Target, the Halobacterial output domain-containing protein from Dictyobacter: MSTPSQAQLWLEKNQENPAIQFLSAWITETLQRPLESIENIEIVPDDPDTPAEIEFIVSFADGSSATQTVQVAD

Starting antibody Fv, numbered sequentially along each chain: VH: QVQLQESGPGLVKPSQTLSLTCSFSGFSLSTSYNGMGWIRQPSGKGLEWLAHILFSGETYYNPSLKSRLTISKDTSKNQVSLKITSVTAADTAVYFCARLFDLQDYFFSWGQGTLVTVSS VL: DIQMTQSTSSLSASVGDRVTITCRASQSIYNELNWYQQKPGKAVKLLIYWASRLHSGVPSRFSGSGSGTDYTLTISSLQQEDFATYFCQQSDTIPFTFGQGTKLEIK

Computed backbone of the complex, before any changes:
């Protein structure tokens, strides 16, 4: 029995958030990776005071990673 | 540069309504993933989250105080307000407004705080 | 409500010491744990978010670790400006709750 990563659990808990729905779809549909393979997620605004874009960095159990950048709408 | 400034009455009598305003500059609360919250600290004690409001207008309240709290924003004035009804001595505290990053719910920029004393 | 316990309310240390401050949640909070620094007369400062991520502008001597219910803030080599009160905060479940704080004092 494998223990889900803290990142996987966080993603599952926050599925009502549109940004997290988008991130989940990108992982499963675009990258074709199961959510169970996620080891870590980083959410990095370009500027915490006046963000213009947010970088999502996803790390997987096999040591690979992928990045998706989302533009911040006003 | 980002600036946050709390303002309040200083002294409030029991049973009255406490009104607080957070005036800010250097960012827009209309920007996605932005929020503003209120946290208080009684003298020599810990911090208590009260409420926050998101860029979307969605509001969240501490359930233990929810019937007494109202948070609102005025985006055109760059202000967020908190009202606390029916105050008692237990509401005496320093009140902080703080900027929230909605995706991970951390308070990354805080005002200096304003002291409110509830005294008869 | 999720209770956040900082078992040590006050800690004495000297400049150059390695300092560890602990925080325990009453249930799993999935790394939704933040650390703050408070000094008298100054705005509260975010140090660490998401259990281990260093906020912009925070010196690298600060680090966070932990998972589940048990979390730690470490200062690797204490500096004069680090004497302050430190508190943890969970953001997993409303109401967001804070530990009672750990005051770090000069020895």
């Amino acid at each position: 029995m494998s223990t889900p990563s803290q990142a996987q659990l966080w993603l599952e808990k926050n599925q009502e958030n549109p940004a997290i729905q988008f991130l989940s779809a990108w992982i499963t549909e675009t990258l074709q990776r199961p959510l169970e393979s996620i080891e870590n997620i980083e959410i990095v605004p370009d500027d915490p005071d006046t963000p213009a874009e947010i970088e999502f960095i996803v790390s997987f159990a096999d040591g690979s990673s992928a990045t998706q950048t989302v533009q911040v709408a006003d | 540069q980002v600036q946050l400034q709390e303002s309040g009455p200083g002294l409030v009598k029991p049973s009255q309504t406490l009104s607080l305003t957070c005036s800010f500059s250097g960012f827009s609360l209309s920007t996605s993933y932005n929020g503003m919250g209120w946290i208080r600290q009684p003298s020599g004690k810990g911090l208590e989250w009260l409420a926050h409001i998101l860029f979307s207008g969605e509001t969240y309240y501490n359930p233990s105080l929810k019937s007494r709290l109202t948070i609102s924003k005025d985006t055109s004035k760059n202000q967020v307000s908190l009202k606390i009804t029916s105050v008692t001595a237990a509401d005496t505290a320093v009140y902080f407004c703080a900027r929230l990053f909605d995706l991970q719910d951390y308070f990354f920029s805080w005002g200096q705080g304003t002291l409110v004393t509830v005294s008869s | 409500d999720i209770q956040m316990t900082q078992s040590t309310s006050s800690l004495s240390a000297s400049v150059g010491d390695r300092v560890t401050i602990t925080c325990r949640a009453s249930q799993s909070i999935y790394n939704e744990l933040n650390w703050y620094q408070q000094k008298p007369g100054k705005a509260v400062k975010l140090l660490i978010y998401w259990a281990s991520r260093l906020h912009s502008g925070v010196p690298s001597r600060f680090s966070g670790s932990g998972s589940g219910t048990d979390y730690t803030l470490t200062i690797s080599s204490l500096q004069q400006e680090d004497f302050a009160t430190y508190f943890c905060q969970q953001s997993d479940t409303i109401p967001f709750t804070f530990g009672q704080g750990t005051k770090l004092e000069i020895k």

All structures and changes in binding described here were predicted by computation, and none was measured.

## Step 1: VH Phe27

VH Phe27, a CDR-H1 residue that grazed target Asp49 and Thr50, was mutated to Trp. The variant scored level with the starting sequence, which remained the working design. Trp only brushed Asp49, so the larger ring apparently found no useful surface.

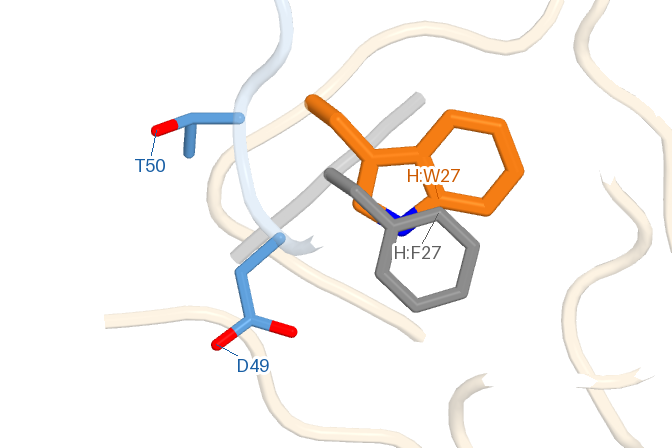
VH Phe27 (gray) to Trp (orange), with target Asp49 and Thr50 in blue. The close-ups each come from a single predicted structure, whose polar contacts are dashed; only those that persist from model to model count as bonds in the text.

## Step 2: VH Thr31

VH Thr31 to Met replaced a CDR-H1 side chain that lay against target Val72 and hydrogen-bonded to Asp74. Predicted binding was essentially unchanged, and Thr stayed. Met merely skimmed target Val72, Ala73 and Asp74, but VH Ser32 settled against Val72, perhaps offsetting the loss.

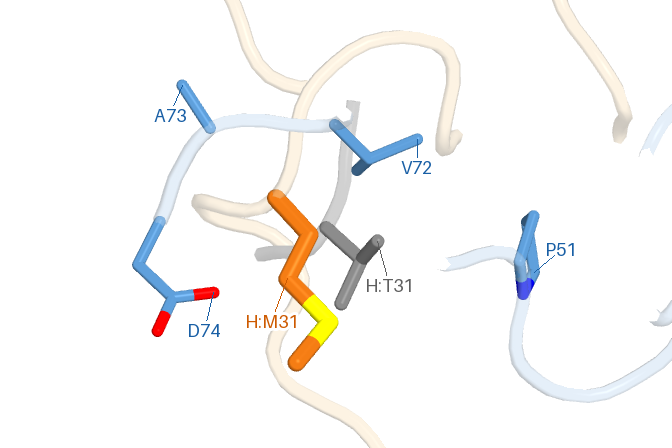
VH Thr31 to Met, with target Pro51, Val72, Ala73 and Asp74.

## Step 3: VH Gly26 and VL Tyr30

VH Gly26 to Ser was combined with VL Tyr30 to Gln. The glycine lightly touched target Asp49 and Thr50, while the tyrosine rested on target Leu9 and made a backbone hydrogen bond to Gln6. The pair scored below the working design and was dropped. No reliable complex was predicted, and neither mutation could be singled out as the cause.

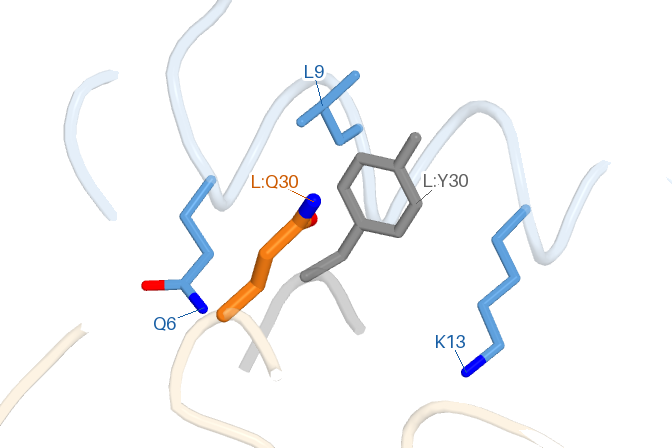
VL Tyr30 to Gln, with target Gln6, Leu9 and Lys13.

## Step 4: VH Phe108

In CDR-H3, VH Phe108 to Ile removed a ring that leaned on target Pro48. The score hardly moved, and Phe was retained. Ile scarcely reached Pro48, but VH Arg99 gained a hydrogen bond to that residue's backbone and a salt bridge with target Asp49, possibly balancing losses here and elsewhere.

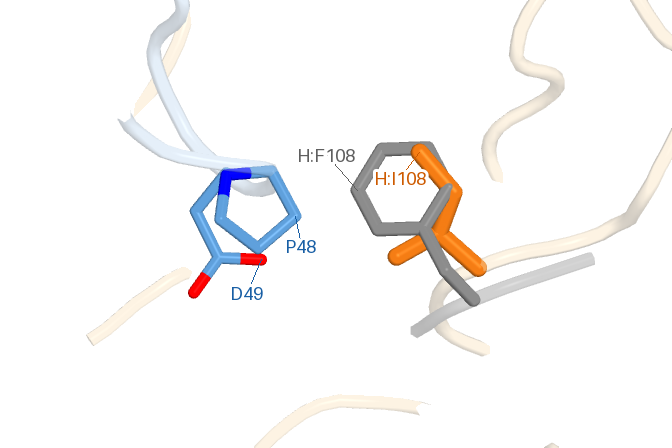
VH Phe108 to Ile, with target Pro48 and Asp49.

## Step 5: VH Leu103

VH Leu103 to Val shortened a CDR-H3 side chain nestled against target Ile43, Ile54 and Phe56. The variant was equivalent by the score and was not adopted. Val retained only Ile43. New salt bridges, from VH Arg99 to target Asp49 and VL Arg53 to target Glu42, may have compensated for the reduced hydrophobic contact.

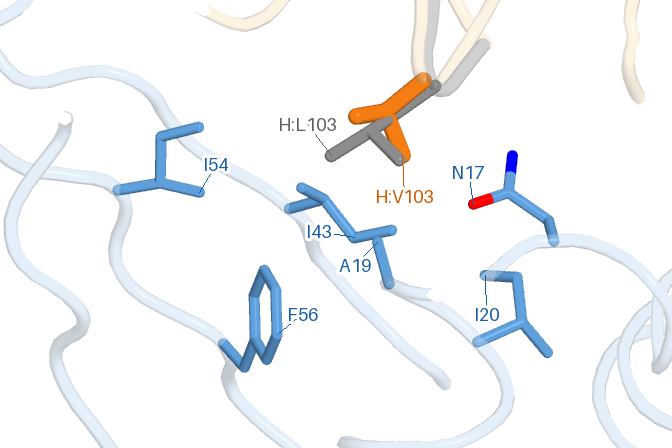
VH Leu103 to Val, with target residues including Ile20, Ile43, Ile54 and Phe56.

## Step 6: VL Arg53

VL Arg53 in CDR-L2 was mutated to Val. The arginine had hydrogen-bonded to target Asn40 and the Ile41 backbone and lain along Glu42. The variant was expected to bind about equally well, and Arg stayed. Val only grazed Glu42, suggesting that those hydrogen bonds brought little net benefit.

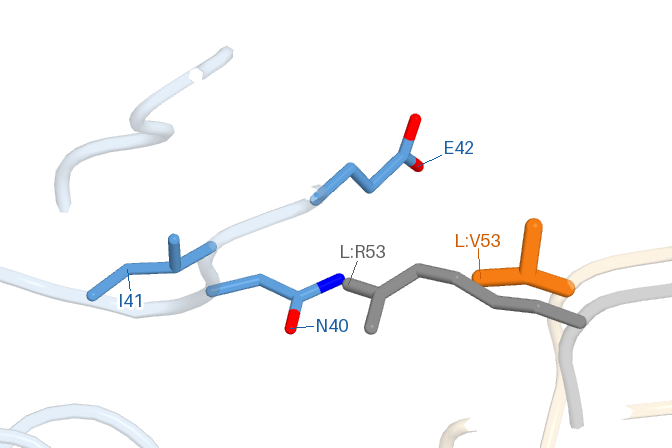
VL Arg53 to Val, with target Asn40, Ile41 and Glu42.

## Step 7: VH Phe101 and VL His55

VH Phe101 to Trp and VL His55 to Phe were made together. In CDR-H3, Phe101 sat against target Ile43 and Ile54; in CDR-L2, His55 just reached target Pro48. The double mutant was expected to be a stronger binder and became the working design.

Trp101 covered target Pro51 and Ile54, and Phe55 covered target Pro48 and Asp49. VH Gln104 and Tyr106 gained hydrogen bonds to the target backbone at Ile43 and Pro48, respectively. VH Phe108 picked up target Asp49, while VH Val2 and Arg99 released it. A broader ring and a less polar one plausibly suited this proline-containing loop, although their contributions were not separated.

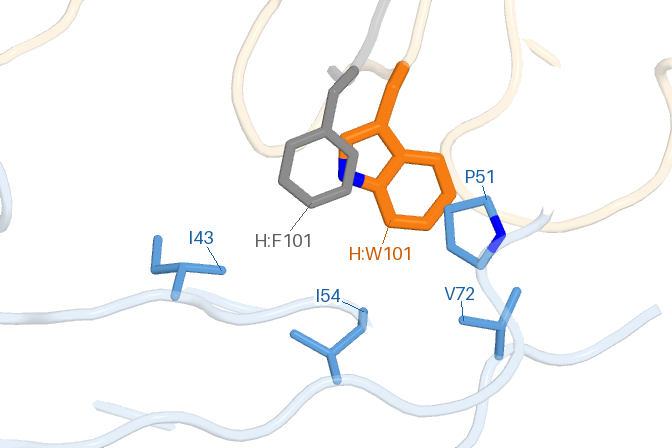
VH Phe101 to Trp, with target Ile43, Pro51, Ile54 and Val72.

## Step 8: VH Trp101

VH Trp101 to Ile exchanged the indole on target Pro51 and Ile54 for a smaller, branched group. It scored far below the working design and was rejected. The antibody could not be placed with confidence. Since both Phe and Trp had supported a complex, this position probably needed a broad aromatic face as well as hydrophobicity.

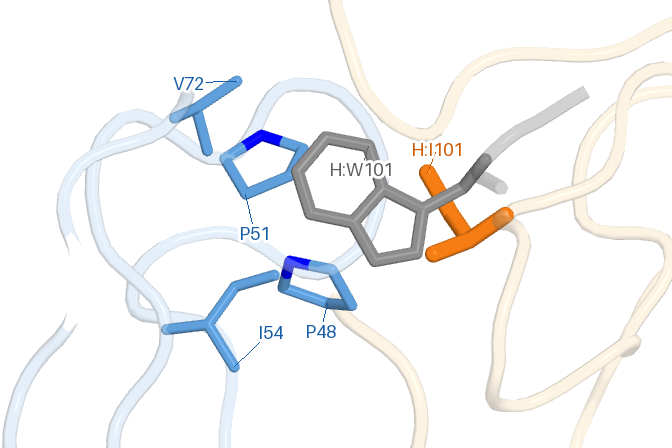
VH Trp101 to Ile, with target Pro48, Pro51, Ile54 and Val72.

## Step 9: VL Tyr49

VL Tyr49 to Met altered a framework residue resting on target Pro48. The result was inferior by the score, so Tyr was kept. Met made no persistent contact, the binding orientation shifted, and the losses included the hydrogen bond from VH Tyr106 to target Pro48. A flexible chain seemed a poor substitute for a flat ring against proline.

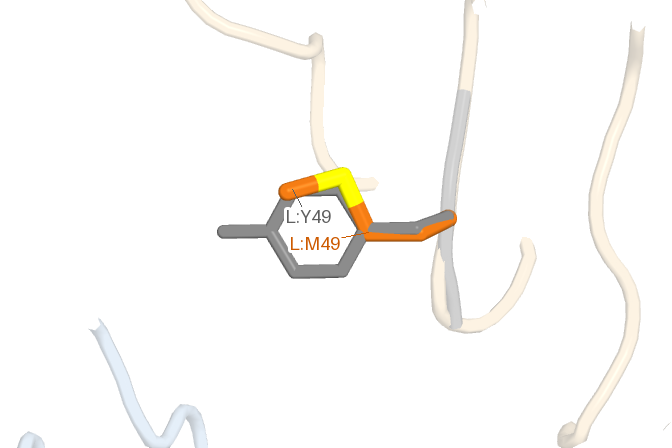
VL Tyr49 to Met, with the previous antibody superimposed on the new pose.

## Step 10: VH Tyr106

VH Tyr106, which hydrogen-bonded from CDR-H3 to the backbone of target Pro48, was mutated to Gly. The variant was expected to be a much weaker binder and was discarded. No dependable binding geometry emerged. Removing the side chain may have both cost an anchor and loosened CDR-H3.

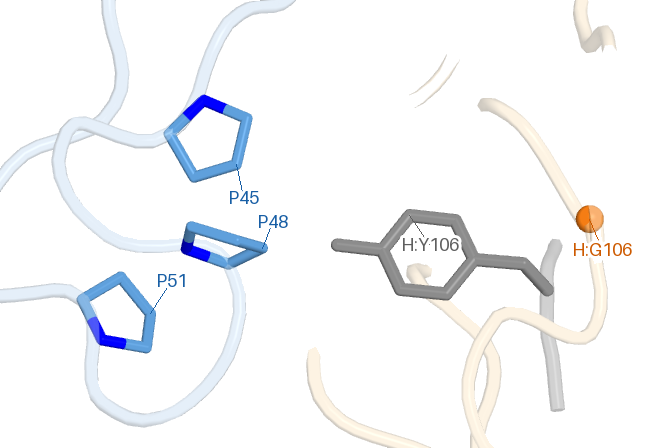
VH Tyr106 to Gly, with target Pro45, Pro48 and Pro51.

## Step 11: VL Tyr49

VL Tyr49 to Arg put a positive charge in place of the ring on target Pro48. It scored below the working design and was set aside. Arg formed a salt bridge with target Glu42, but the antibody shifted and, as with Met, lost contacts from VH Leu103, Tyr106 and Phe108. Both results suggested that the tyrosine helped hold the target in register with CDR-H3.

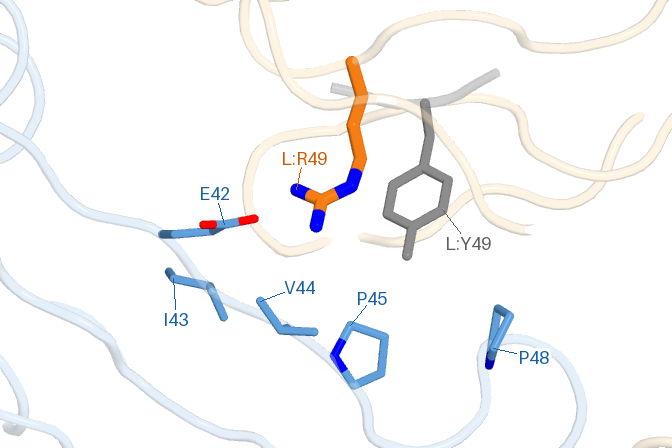
VL Tyr49 to Arg, with target Glu42, Ile43, Val44, Pro45 and Pro48.

## Step 12: VH Phe108

VH Phe108, by now lying against target Asp49, was mutated to His. This variant was superior by the score and became the working design. His preserved the contact and added hydrogen bonds to both the backbone and side chain of Asp49, while VH Trp101 gained target Val72. A polar ring likely suited the aspartate better than Phe or Ile, whose side chains cannot donate hydrogen bonds.

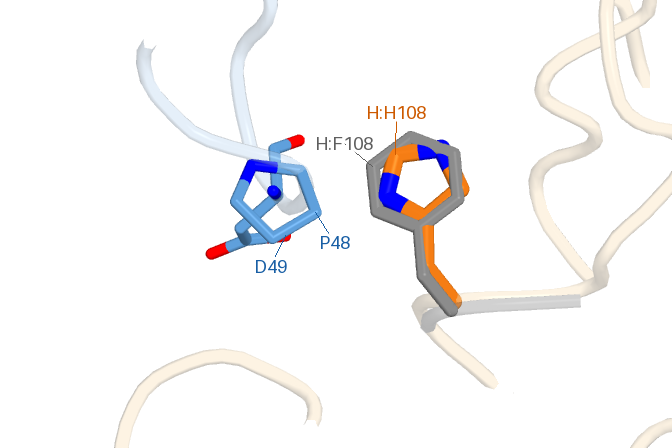
VH Phe108 to His, with target Pro48 and Asp49.

## Step 13: VL Ser56

VL Ser56 to Arg lengthened a CDR-L2 residue that hydrogen-bonded to target Asp47. A weaker binder was predicted, and Ser remained. Arg made a salt bridge with the same aspartate, so the contacts alone did not explain the decline. Ordering and desolvating the long side chain may have outweighed the attraction.

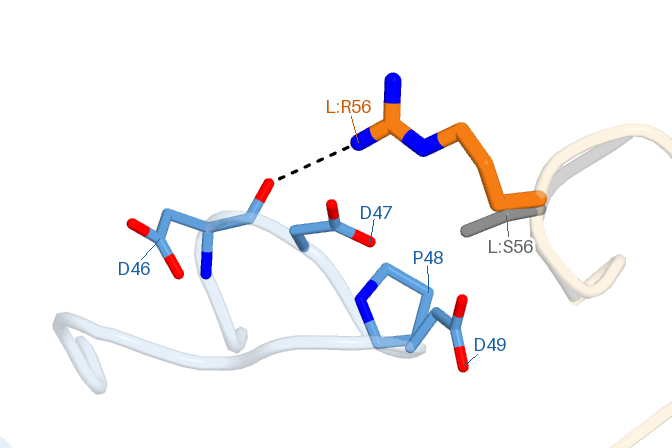
VL Ser56 to Arg, with target Asp46, Asp47, Pro48 and Asp49.

## Step 14: VL Ser91

VL Ser91 to Gly trimmed a CDR-L3 residue with no lasting target contact. It scored above the working design and was carried forward. Gly made no stable contact either, but VL Trp50 regained target Ile43. Target Lys13 acquired a hydrogen bond from VL Thr93 and lost its salt bridge with VL Glu32. The benefit was presumably indirect, with glycine letting nearby residues resettle.

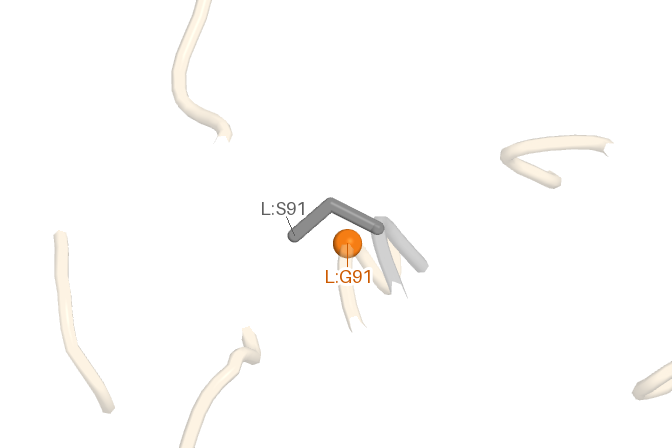
VL Ser91 to Gly, with no target residue near enough to be shown.

## Step 15: VH His108

VH His108 to Arg replaced the ring that contacted target Asp49 and hydrogen-bonded to its backbone and side chain. The two versions scored alike, and His was kept. Arg still lay against Asp49 and bonded to its backbone, consistent with hydrogen bonding mattering more here than ring shape or added charge.

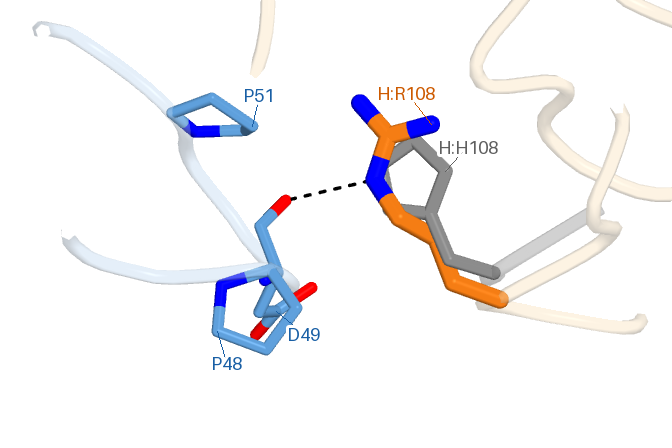
VH His108 to Arg, with target Pro48, Asp49 and Pro51.

## Step 16: VL Tyr30

VL Tyr30 in CDR-L1 was mutated to Arg. In the working design, the tyrosine lay across target Gln6, Ala7 and Trp10 and hydrogen-bonded to Asn40 and the Ile41 backbone. The mutant was markedly inferior by the score and was rejected. Of those partners, Arg kept only Trp10, and it pressed against target Lys13, which lost its bond to VL Thr93. Charge repulsion probably compounded the loss of the tyrosine's contacts.

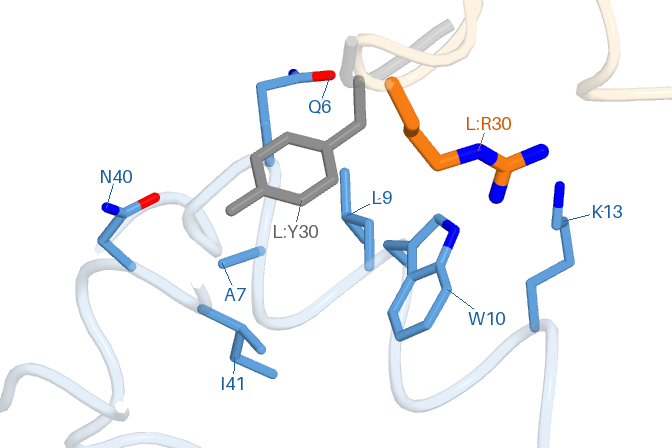
VL Tyr30 to Arg, with target residues including Gln6, Trp10, Lys13, Asn40 and Ile41.

## The final design and the target's preferences

The best design, reached in step 14, combined VH Phe101 to Trp, VH Phe108 to His, VL His55 to Phe and VL Ser91 to Gly. It was expected to be a much stronger binder than the starting antibody, and its interface was modelled with moderate confidence.

Final sequence: VH: QVQLQESGPGLVKPSQTLSLTCSFSGFSLSTSYNGMGWIRQPSGKGLEWLAHILFSGETYYNPSLKSRLTISKDTSKNQVSLKITSVTAADTAVYFCARLWDLQDYFHSWGQGTLVTVSS VL: DIQMTQSTSSLSASVGDRVTITCRASQSIYNELNWYQQKPGKAVKLLIYWASRLFSGVPSRFSGSGSGTDYTLTISSLQQEDFATYFCQQGDTIPFTFGQGTKLEIK

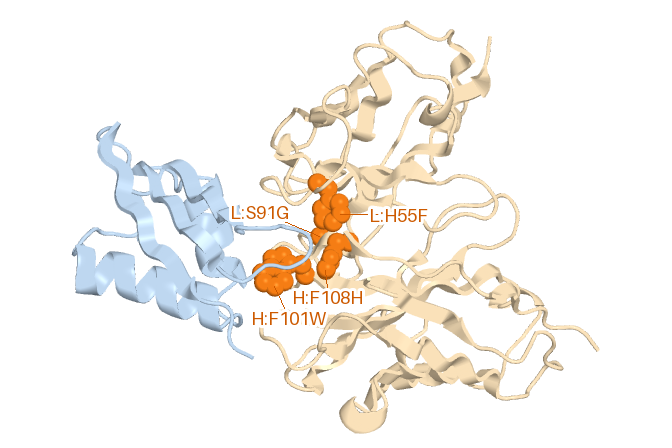
The final complex, with the target pale blue, the antibody pale orange and the mutated side chains as orange spheres.

The predictions favored aromatic residues around the target loop from Asp47 to Pro51: VL Tyr49, VL Phe55 and VH Tyr106 on Pro48, and VH Trp101 spanning Pro51, Ile54 and Val72. The gain from Trp101 and Phe55 was established only for the pair. The loop's aspartates were well served by hydrogen-bond donors, namely Ser at VL position 56 and His or Arg at VH position 108. Near the target's N-terminal helix, the predictions favored Tyr at VL position 30 and, apparently indirectly, Gly at VL position 91.

They argued against replacing the rings at VH positions 101 and 106 or VL positions 30 and 49 with nonaromatic residues, placing positive charge beside target Lys13, or trading an existing contact for an arginine salt bridge at VL positions 49 and 56. VH positions 27, 31 and 103 and VL position 53 each tolerated the mutation tried, without predicted gain.